The target was an EthD domain-containing protein from the fungus Periconia; the sequence used may represent a single domain of it. Its binding site ran from a helical stretch rich in charged side chains, through a loop, to a strand bearing hydrophobic residues.

Target sequence: MSTSTAKPAVIITCLYPRVPEFSFNTDYYLSTHIPLAKELWGPLGMGRVSVAEVTGSPDYAYKITIEFKDLESWETALEDESTRRLGDDGKNFTNSKPVFIAGNVIG

The starting design was a 73-residue minibinder: MPYSYSVEEQREQLRRLRRIVREQGSYTLALEFFFFYFISAPDVADEEYREALALLRYARRNGGNARERFEEQ

Structure prediction before any mutation:
Amino acid sequence: MSTSTAKPAVIITCLYPRVPEFSFNTDYYLSTHIPLAKELWGPLGMGRVSVAEVTGSPDYAYKITIEFKDLESWETALEDESTRRLGDDGKNFTNSKPVFIAGNVIG
Amino acid sequence: MPYSYSVEEQREQLRRLRRIVREQGSYTLALEFFFFYFISAPDVADEEYREALALLRYARRNGGNARERFEEQ
Repeated sequence: MSTSTAKPAVIITCLYPRVPEFSFNTDYYLSTHIPLAKELWGPLGMGRVSVAEVTGSPDYAYKITIEFKDLESWETALEDESTRRLGDDGKNFTNSKPVFIAGNVIG
Repeated sequence: MPYSYSVEEQREQLRRLRRIVREQGSYTLALEFFFFYFISAPDVADEEYREALALLRYARRNGGNARERFEEQ
């Protein structure tokens, strides 16, 4: 698995909302889902990935920070047909629909 | 796992995506819509997915991506 050390131009934040009867299999997420994301998106410009359990928010349970080389790389990743596998994998670890927020790095 | 969409809902969201692309031409809006309905939910039917992806790619090639147009000059 390849990990970029270059400073990213884009940071993606993935948030999992707290939904009724919220369910999230963290072992599966960390041992299977995240490695799948690295396998599929690593060649497409994804760098460091950090997974955090959210504190102090009634609205969100998990926050994932994903670094991408640039905005074009992120857009290409979303258009890559293999990305569909990541979406489909969600049923294996959670009943929560994630929110993704992309941002250009300015500092 | 209750956050998947029925095929009928997927078809409705595909019609909405088509309107976004045709009427607004904004790749950014199309991408956000595509991600929300066709990526972040499981079990999207193959036909709906492929049509949505084709619309998104069309918007990228023909939309108002100012950075892409700038880089081509």

All structures were computer models, and effects on binding were predicted from those models rather than measured.

In the starting complex, binder helix 2 laid Leu31 and Phe35 against target Leu78, with Phe35 also reaching target Phe100. Binder helix 3 faced target Glu75, Glu79, Glu81 and Arg84. The loop between these helices met target Asp88 and Lys91, while the binder's N-terminal segment lay along target Asn95 to Lys97. This design served as the current lead until a variant outperformed it.

The first variant carried p.Asp43Gly, and predicted affinity decreased. In the binder's interhelical loop, Asp43 had formed a salt bridge with target Lys91 while sitting near the like charge of target Asp88. Glycine kept the backbone hydrogen bond to Asp88 but removed both charge interactions, suggesting that in this setting the attraction had outweighed the repulsion.

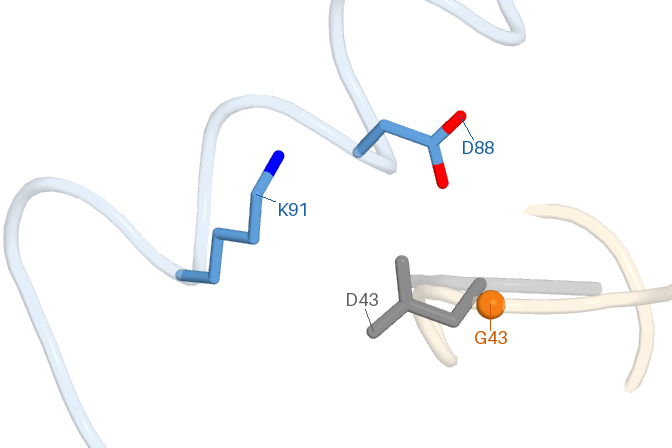
The p.Asp43Gly swap, with the old side chain in gray, the new residue in orange, and target Asp88 and Lys91 in blue. The close-ups each come from a single predicted structure, whose polar contacts are dashed; the discussion ignores those that don't recur across predictions.

Combining p.Met1Phe with p.Val44Tyr was computed to be strongly unfavorable. At the binder's N terminus, Met1 had rested against target Lys91 and Asn95, whereas phenylalanine met Gly90, Thr94 and Asn95. Binder Tyr3 lost its packing along target Asn95 to Lys97, although binder Tyr5 and Ser40 gained contacts with Lys97. At loop position 44, tyrosine retained valine's backbone hydrogen bond to target Arg84. Displacement of Tyr3 may have contributed, but the effects of the two swaps could not be separated.

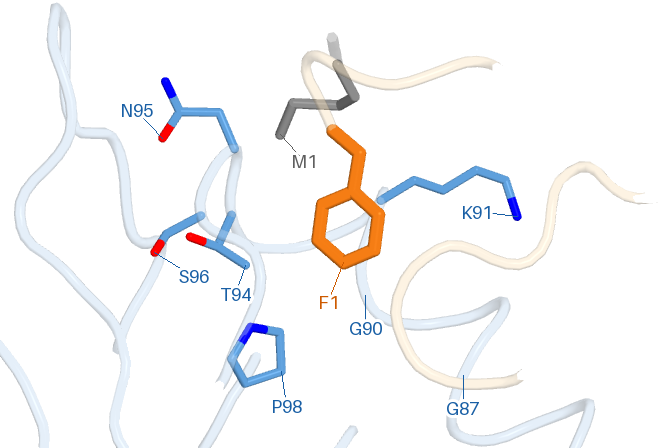
The p.Met1Phe swap beside target Gly90, Lys91, Thr94 and Asn95.

With p.Asp43Tyr and p.Arg60Met together, the modelled interface deteriorated sharply. The binder could not be placed reliably, so its new contacts were unknown. In helix 3, Arg60 had formed salt bridges with target Glu75 and Glu79 and a hydrogen bond to Thr76, while binder Asp43 had paired with target Lys91. Neutral replacements could supply none of these charge pairs, a plausible cause that could not be assigned to either swap alone.

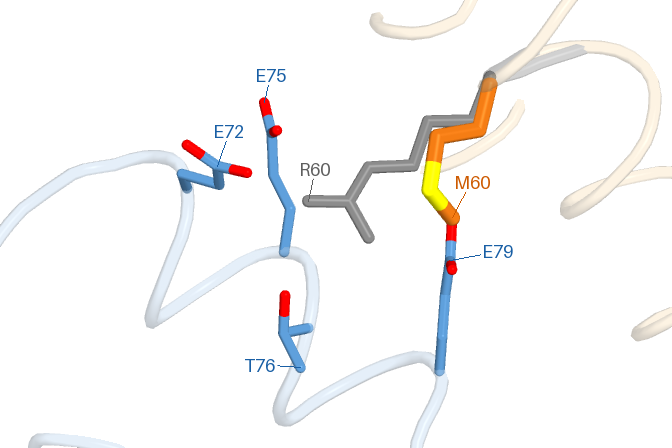
The p.Arg60Met swap, overlaid on the earlier design's pose, near target Glu72, Glu75, Thr76 and Glu79.

The p.Arg57Lys swap lowered predicted affinity. From binder helix 3, arginine had hydrogen-bonded to the backbone of target Glu79 and formed a salt bridge with Glu81. Lysine only grazed Glu79, and some distant contacts with target Lys97 and Asp88 also disappeared. Positive charge alone was apparently insufficient without arginine's reach and its broad, hydrogen-bonding guanidinium group.

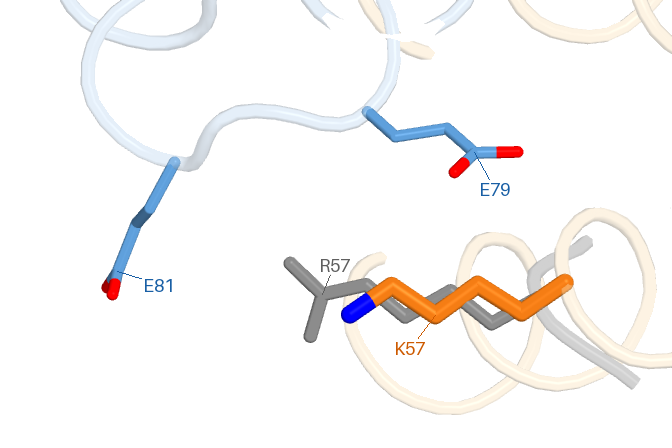
Binder position 57 in p.Arg57Lys, with target Glu79 and Glu81.

Predicted affinity was essentially unchanged by p.Ile39Ala, and the swap was not retained. Ile39, in binder helix 2, had leaned on target Thr83; alanine made only marginal contact with target Leu78, Thr83, Arg84 and Gly87. Elsewhere, binder Arg60 switched its salt bridge from target Glu75 to Glu72, and binder Tyr5 lost its packing against target Lys97. The bulk of isoleucine seemed to contribute little.

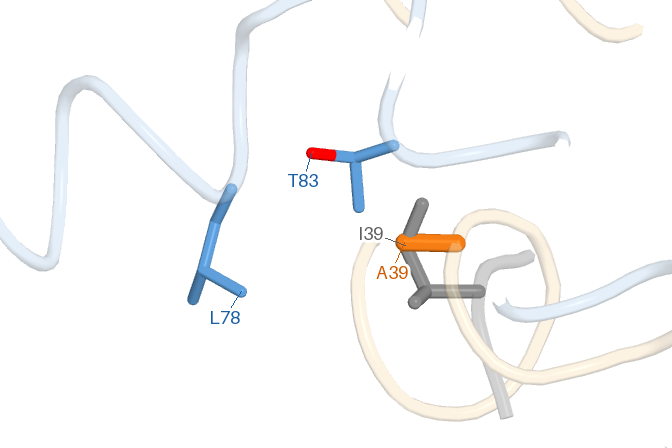
The p.Ile39Ala swap next to target Leu78 and Thr83.

Introducing p.Leu56Asp caused a large decrease in predicted affinity. Leu56 of binder helix 3 had lain against target Glu79, and the variant yielded no dependable bound arrangement. Aspartate probably both removed that packing and brought a negative charge up to an acidic surface.

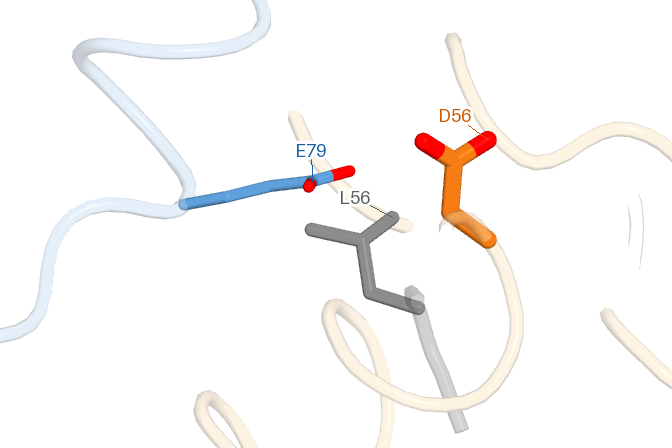
The p.Leu56Asp swap, superimposed on the earlier design's pose, with target Glu79.

The next variant paired p.Tyr3Phe with p.Ala41Ser, and the modelled interface improved. Near the binder's N terminus, Phe3 kept tyrosine's contacts with target Asn95, Ser96 and Lys97 and added Lys91 and Thr94. In the interhelical loop, Ala41 had scarcely reached target Gly87 and Lys97, whereas the serine formed a hydrogen bond with Lys97. Binder Tyr5 exchanged packing for a hydrogen bond to that lysine, binder Ser40 lost its own bond to it, and binder Pro42 lost contact with target Asp88. Broader ring packing, the new hydroxyl or both could have produced the gain. The two swaps were carried forward in the current lead.

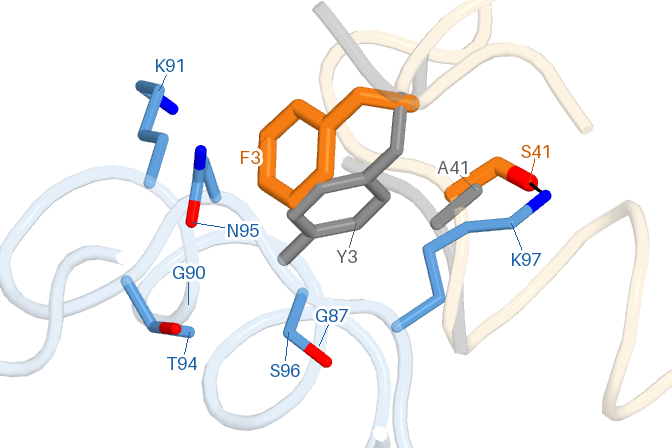
The p.Tyr3Phe and p.Ala41Ser swaps, with target Lys91 and Thr94 through Lys97.

On this background, p.Arg57His was computed to be unfavorable. Histidine merely brushed target Glu79, giving up arginine's hydrogen bond to that residue's backbone and its salt bridge with target Glu81. As with lysine, the replacement appeared unable to span both partners, histidine being shorter and mostly uncharged.

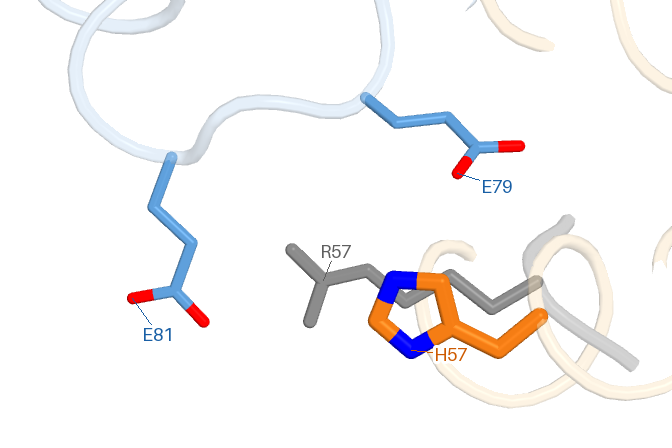
The p.Arg57His swap opposite target Glu79 and Glu81.

Predicted affinity fell steeply with p.Ile39Lys. Where isoleucine had contacted target Thr83, no trustworthy placement was available to show what lysine did. Since alanine had been tolerated, the likelier problem was the cost of fitting a long, charged side chain close to target Leu78 and the positive Arg84, rather than the loss of isoleucine.

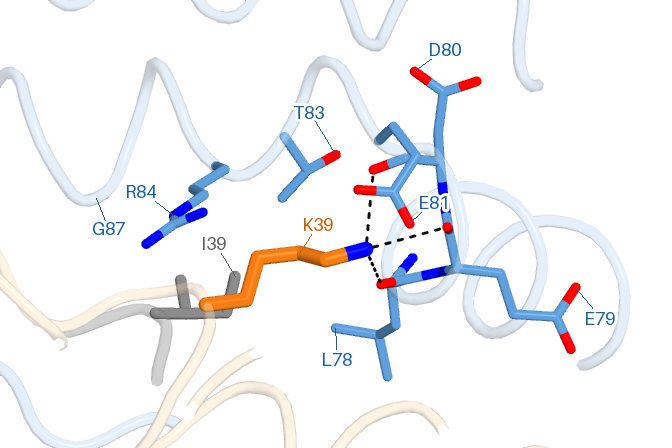
Binder position 39 in p.Ile39Lys, among target Leu78, Thr83, Arg84 and Gly87.

The p.Ser40Thr variant was computed to be about neutral, leaving the current lead in place. At the end of binder helix 2, serine had touched target Pro98. Threonine kept this contact, reached target Phe100 and hydrogen-bonded to Lys97, and binder Phe35 gained contact with target Trp74. However, binder Tyr5 lost its hydrogen bond to Lys97, which may have offset the additions.

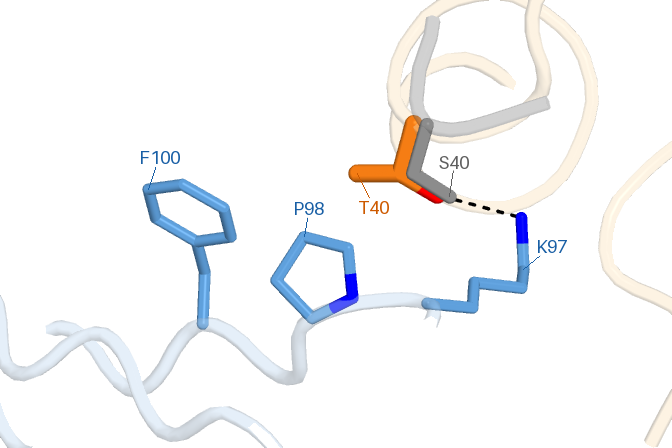
The p.Ser40Thr swap with target Lys97, Pro98 and Phe100.

After p.Leu53Tyr, the modelled interface deteriorated markedly. In binder helix 3, tyrosine lay against target Glu79 and Glu81 just as leucine had. One helical turn away, however, binder Arg57 lost both its hydrogen bond and its salt bridge to these residues. The bond from binder Tyr5 to target Lys97 also disappeared, while binder Ile39 gained contact with target Arg84. The larger ring probably crowded Arg57 away from its partners.

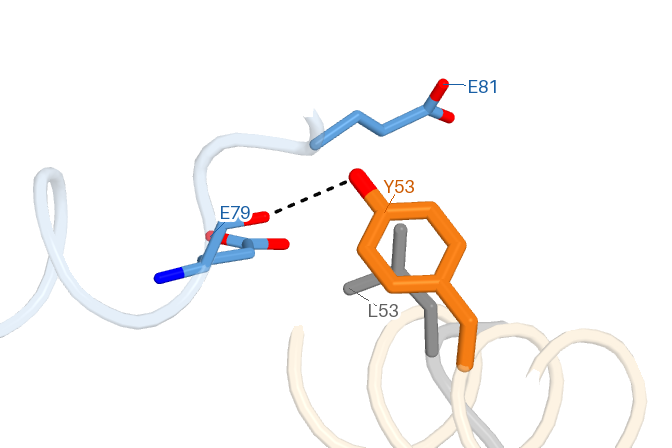
The p.Leu53Tyr swap beside target Glu79 and Glu81.

A decrease in predicted affinity followed p.Ala45Gln. At this binder loop position, alanine and glutamine alike made only glancing contact with target Arg84. The contacts did not explain the result.

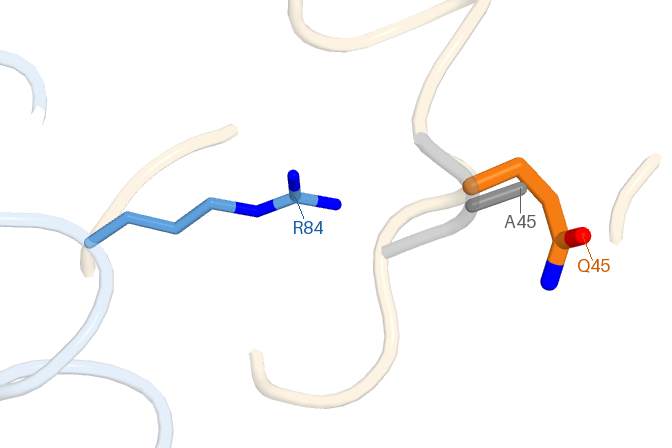
Binder position 45 in p.Ala45Gln, with target Arg84.

With p.Ser40Ala, predicted affinity increased, and the variant became the current lead. Alanine preserved serine's contact with target Pro98, and binder Phe35 now also reached that proline. The serine had already ceased to hydrogen-bond to target Lys97, so removing its hydroxyl may have spared the cost of burying a polar group with no partner on the target. Threonine had offered more contacts without a net gain, consistent with a small nonpolar residue being sufficient here.

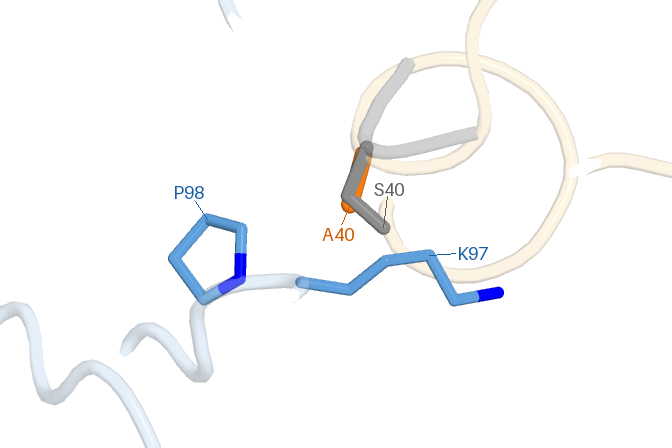
The p.Ser40Ala swap next to target Lys97 and Pro98.

The p.Leu53Lys swap was computed to be unfavorable. Leucine had packed against target Glu79 and Glu81; lysine stayed against Glu79, hydrogen-bonded to its backbone and formed a salt bridge with Glu81. Meanwhile, binder Arg57 lost its own bond to the Glu79 backbone, and binder Asp43 lost packing against target Lys91. Lysine thus seemed to compete with Arg57. Both replacements of Leu53 disturbed that arginine, suggesting that leucine suited the position by covering the glutamates while leaving their polar groups available.

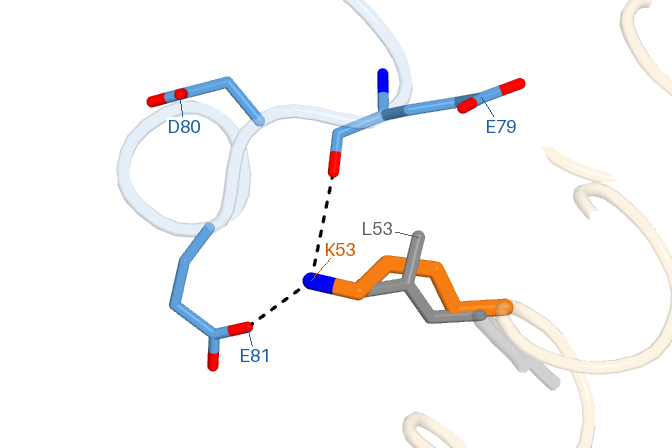
The p.Leu53Lys swap facing target Glu79, Asp80 and Glu81.

The variant carrying p.Ser41His showed a large drop in predicted affinity. Histidine rested against target Lys97 but did not reproduce serine's hydrogen bond. Binder Pro2 also lost a backbone hydrogen bond to Lys97, and binder Phe3 lost contact with target Lys91 and Ser96. A bulky ring in this loop apparently unsettled the N-terminal segment, which shared the same target lysine.

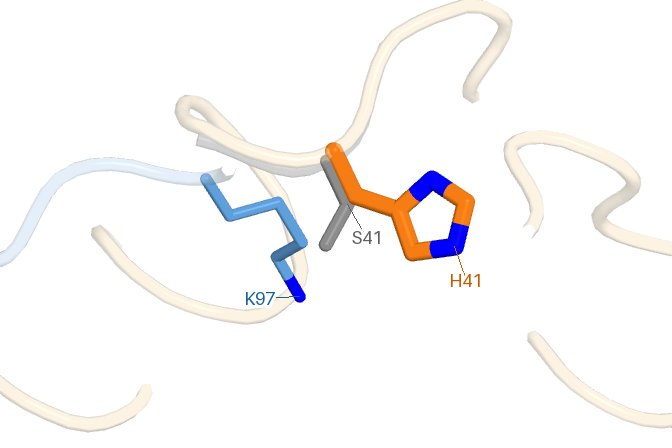
Binder position 41 in p.Ser41His, with target Lys97.

Together, p.Ala40Trp and p.Arg57Glu were computed to be highly unfavorable. The models gave no reliable binding geometry. Tryptophan may have been too large for the space alanine had occupied against target Pro98, and glutamate would be expected to repel target Glu79 and Glu81, the former partners of Arg57. Either swap, or both, could have been responsible.

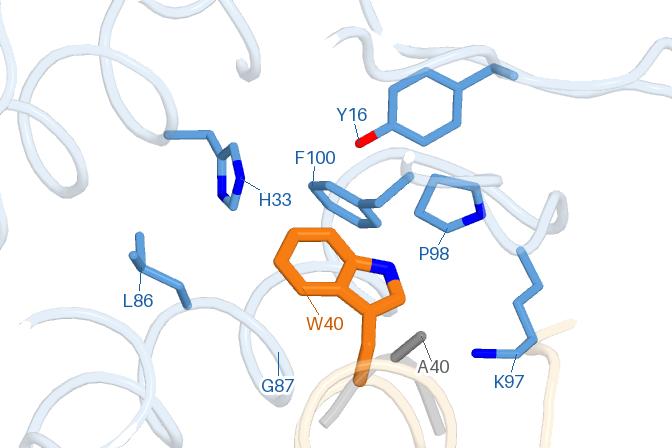
The p.Ala40Trp swap among target Tyr16, His33, Leu86, Lys97, Pro98 and Phe100.

The modelled interface deteriorated severely with p.Tyr49Glu. Tyr49 of binder helix 3 had lain against target Arg84, and the variant's position on the target was too uncertain to assign new contacts. Although glutamate can pair with arginine, binder Asp46 already provided that salt bridge. The swap probably sacrificed useful aromatic packing while placing a second acid close to the first.

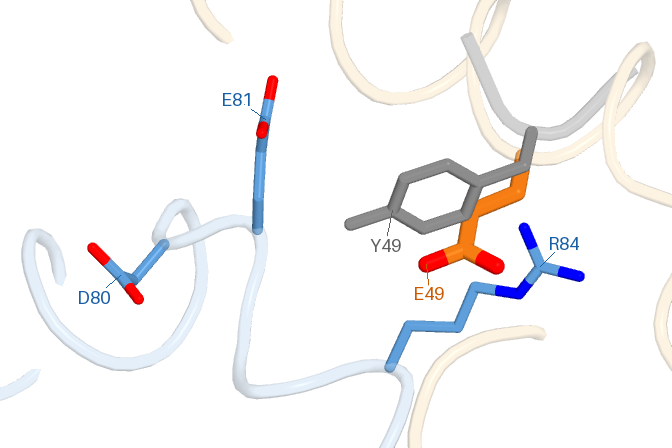
The p.Tyr49Glu swap near target Asp80, Glu81 and Arg84.

When p.Asp43Gly was introduced again, now into the current lead, predicted affinity increased and the swap was kept. As before, glycine preserved the backbone hydrogen bond to target Asp88, removed the nearby like charge and gave up the interaction with target Lys91. This time, binder helix 2 also gained contacts with the target strand: binder Leu31 reached Phe100, and binder Phe35 and Phe36 reached Val99. The same swap had been computed to be unfavorable in the starting design, so its effect depended on the intervening changes at binder positions 3, 40 and 41. With those in place, a more flexible loop may have allowed helix 2 to settle against the strand.

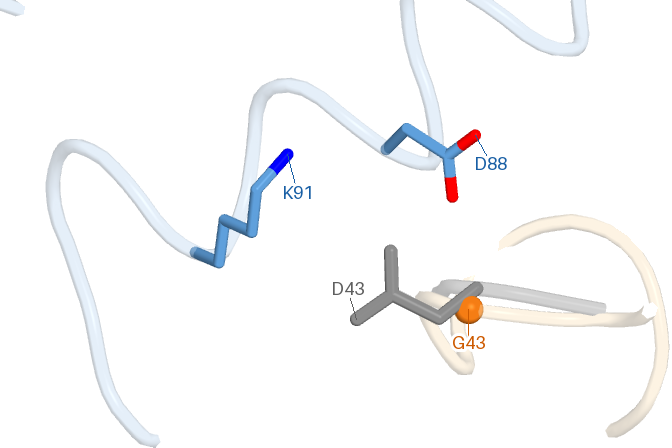
The p.Asp43Gly swap alongside target Asp88 and Lys91.

This variant was the best design overall, carrying p.Tyr3Phe, p.Ser40Ala, p.Ala41Ser and p.Asp43Gly. Its predicted affinity was far higher than that of the starting design, and its interface was modelled with confidence.

Final sequence: MPFSYSVEEQREQLRRLRRIVREQGSYTLALEFFFFYFIASPGVADEEYREALALLRYARRNGGNARERFEEQ

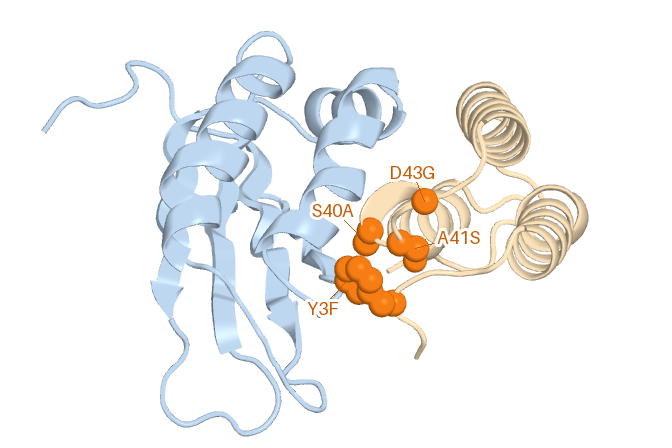
The whole final complex, with the target in pale blue, the binder in pale orange and the side chains that differ from the start as orange spheres.

Taken together, the predictions favored a binder that met the target's acidic helical face with arginines and supported them with uncharged packing residues. Binder Arg57, engaging target Glu79 and Glu81, was preferred over both lysine and histidine. Binder Arg60 paired with target Glu75 and Glu79, although its contribution was never isolated. Around them, the models favored binder Leu53 and Leu56 against the glutamates and aromatic Tyr49 against target Arg84. On the other side of the site, hydrophobic binder residues Leu31, Phe35 and Phe36 covered target Leu78 and Pro98 to Phe100, with a small alanine preferred at binder position 40. Binder Phe3 and Ser41, favored as a pair, supplied ring packing and a hydrogen bond around target Lys97. Glycine at binder position 43 was favored only in the design that already held Phe3, Ala40 and Ser41.

The predictions argued against acids at binder positions 49 and 56, lysine at 39, a bulky ring at 41, and side chains at 53 that displaced Arg57 or competed for its partners. Across the site, they favored swaps that fitted in with neighboring interactions over those that simply added contacts of their own.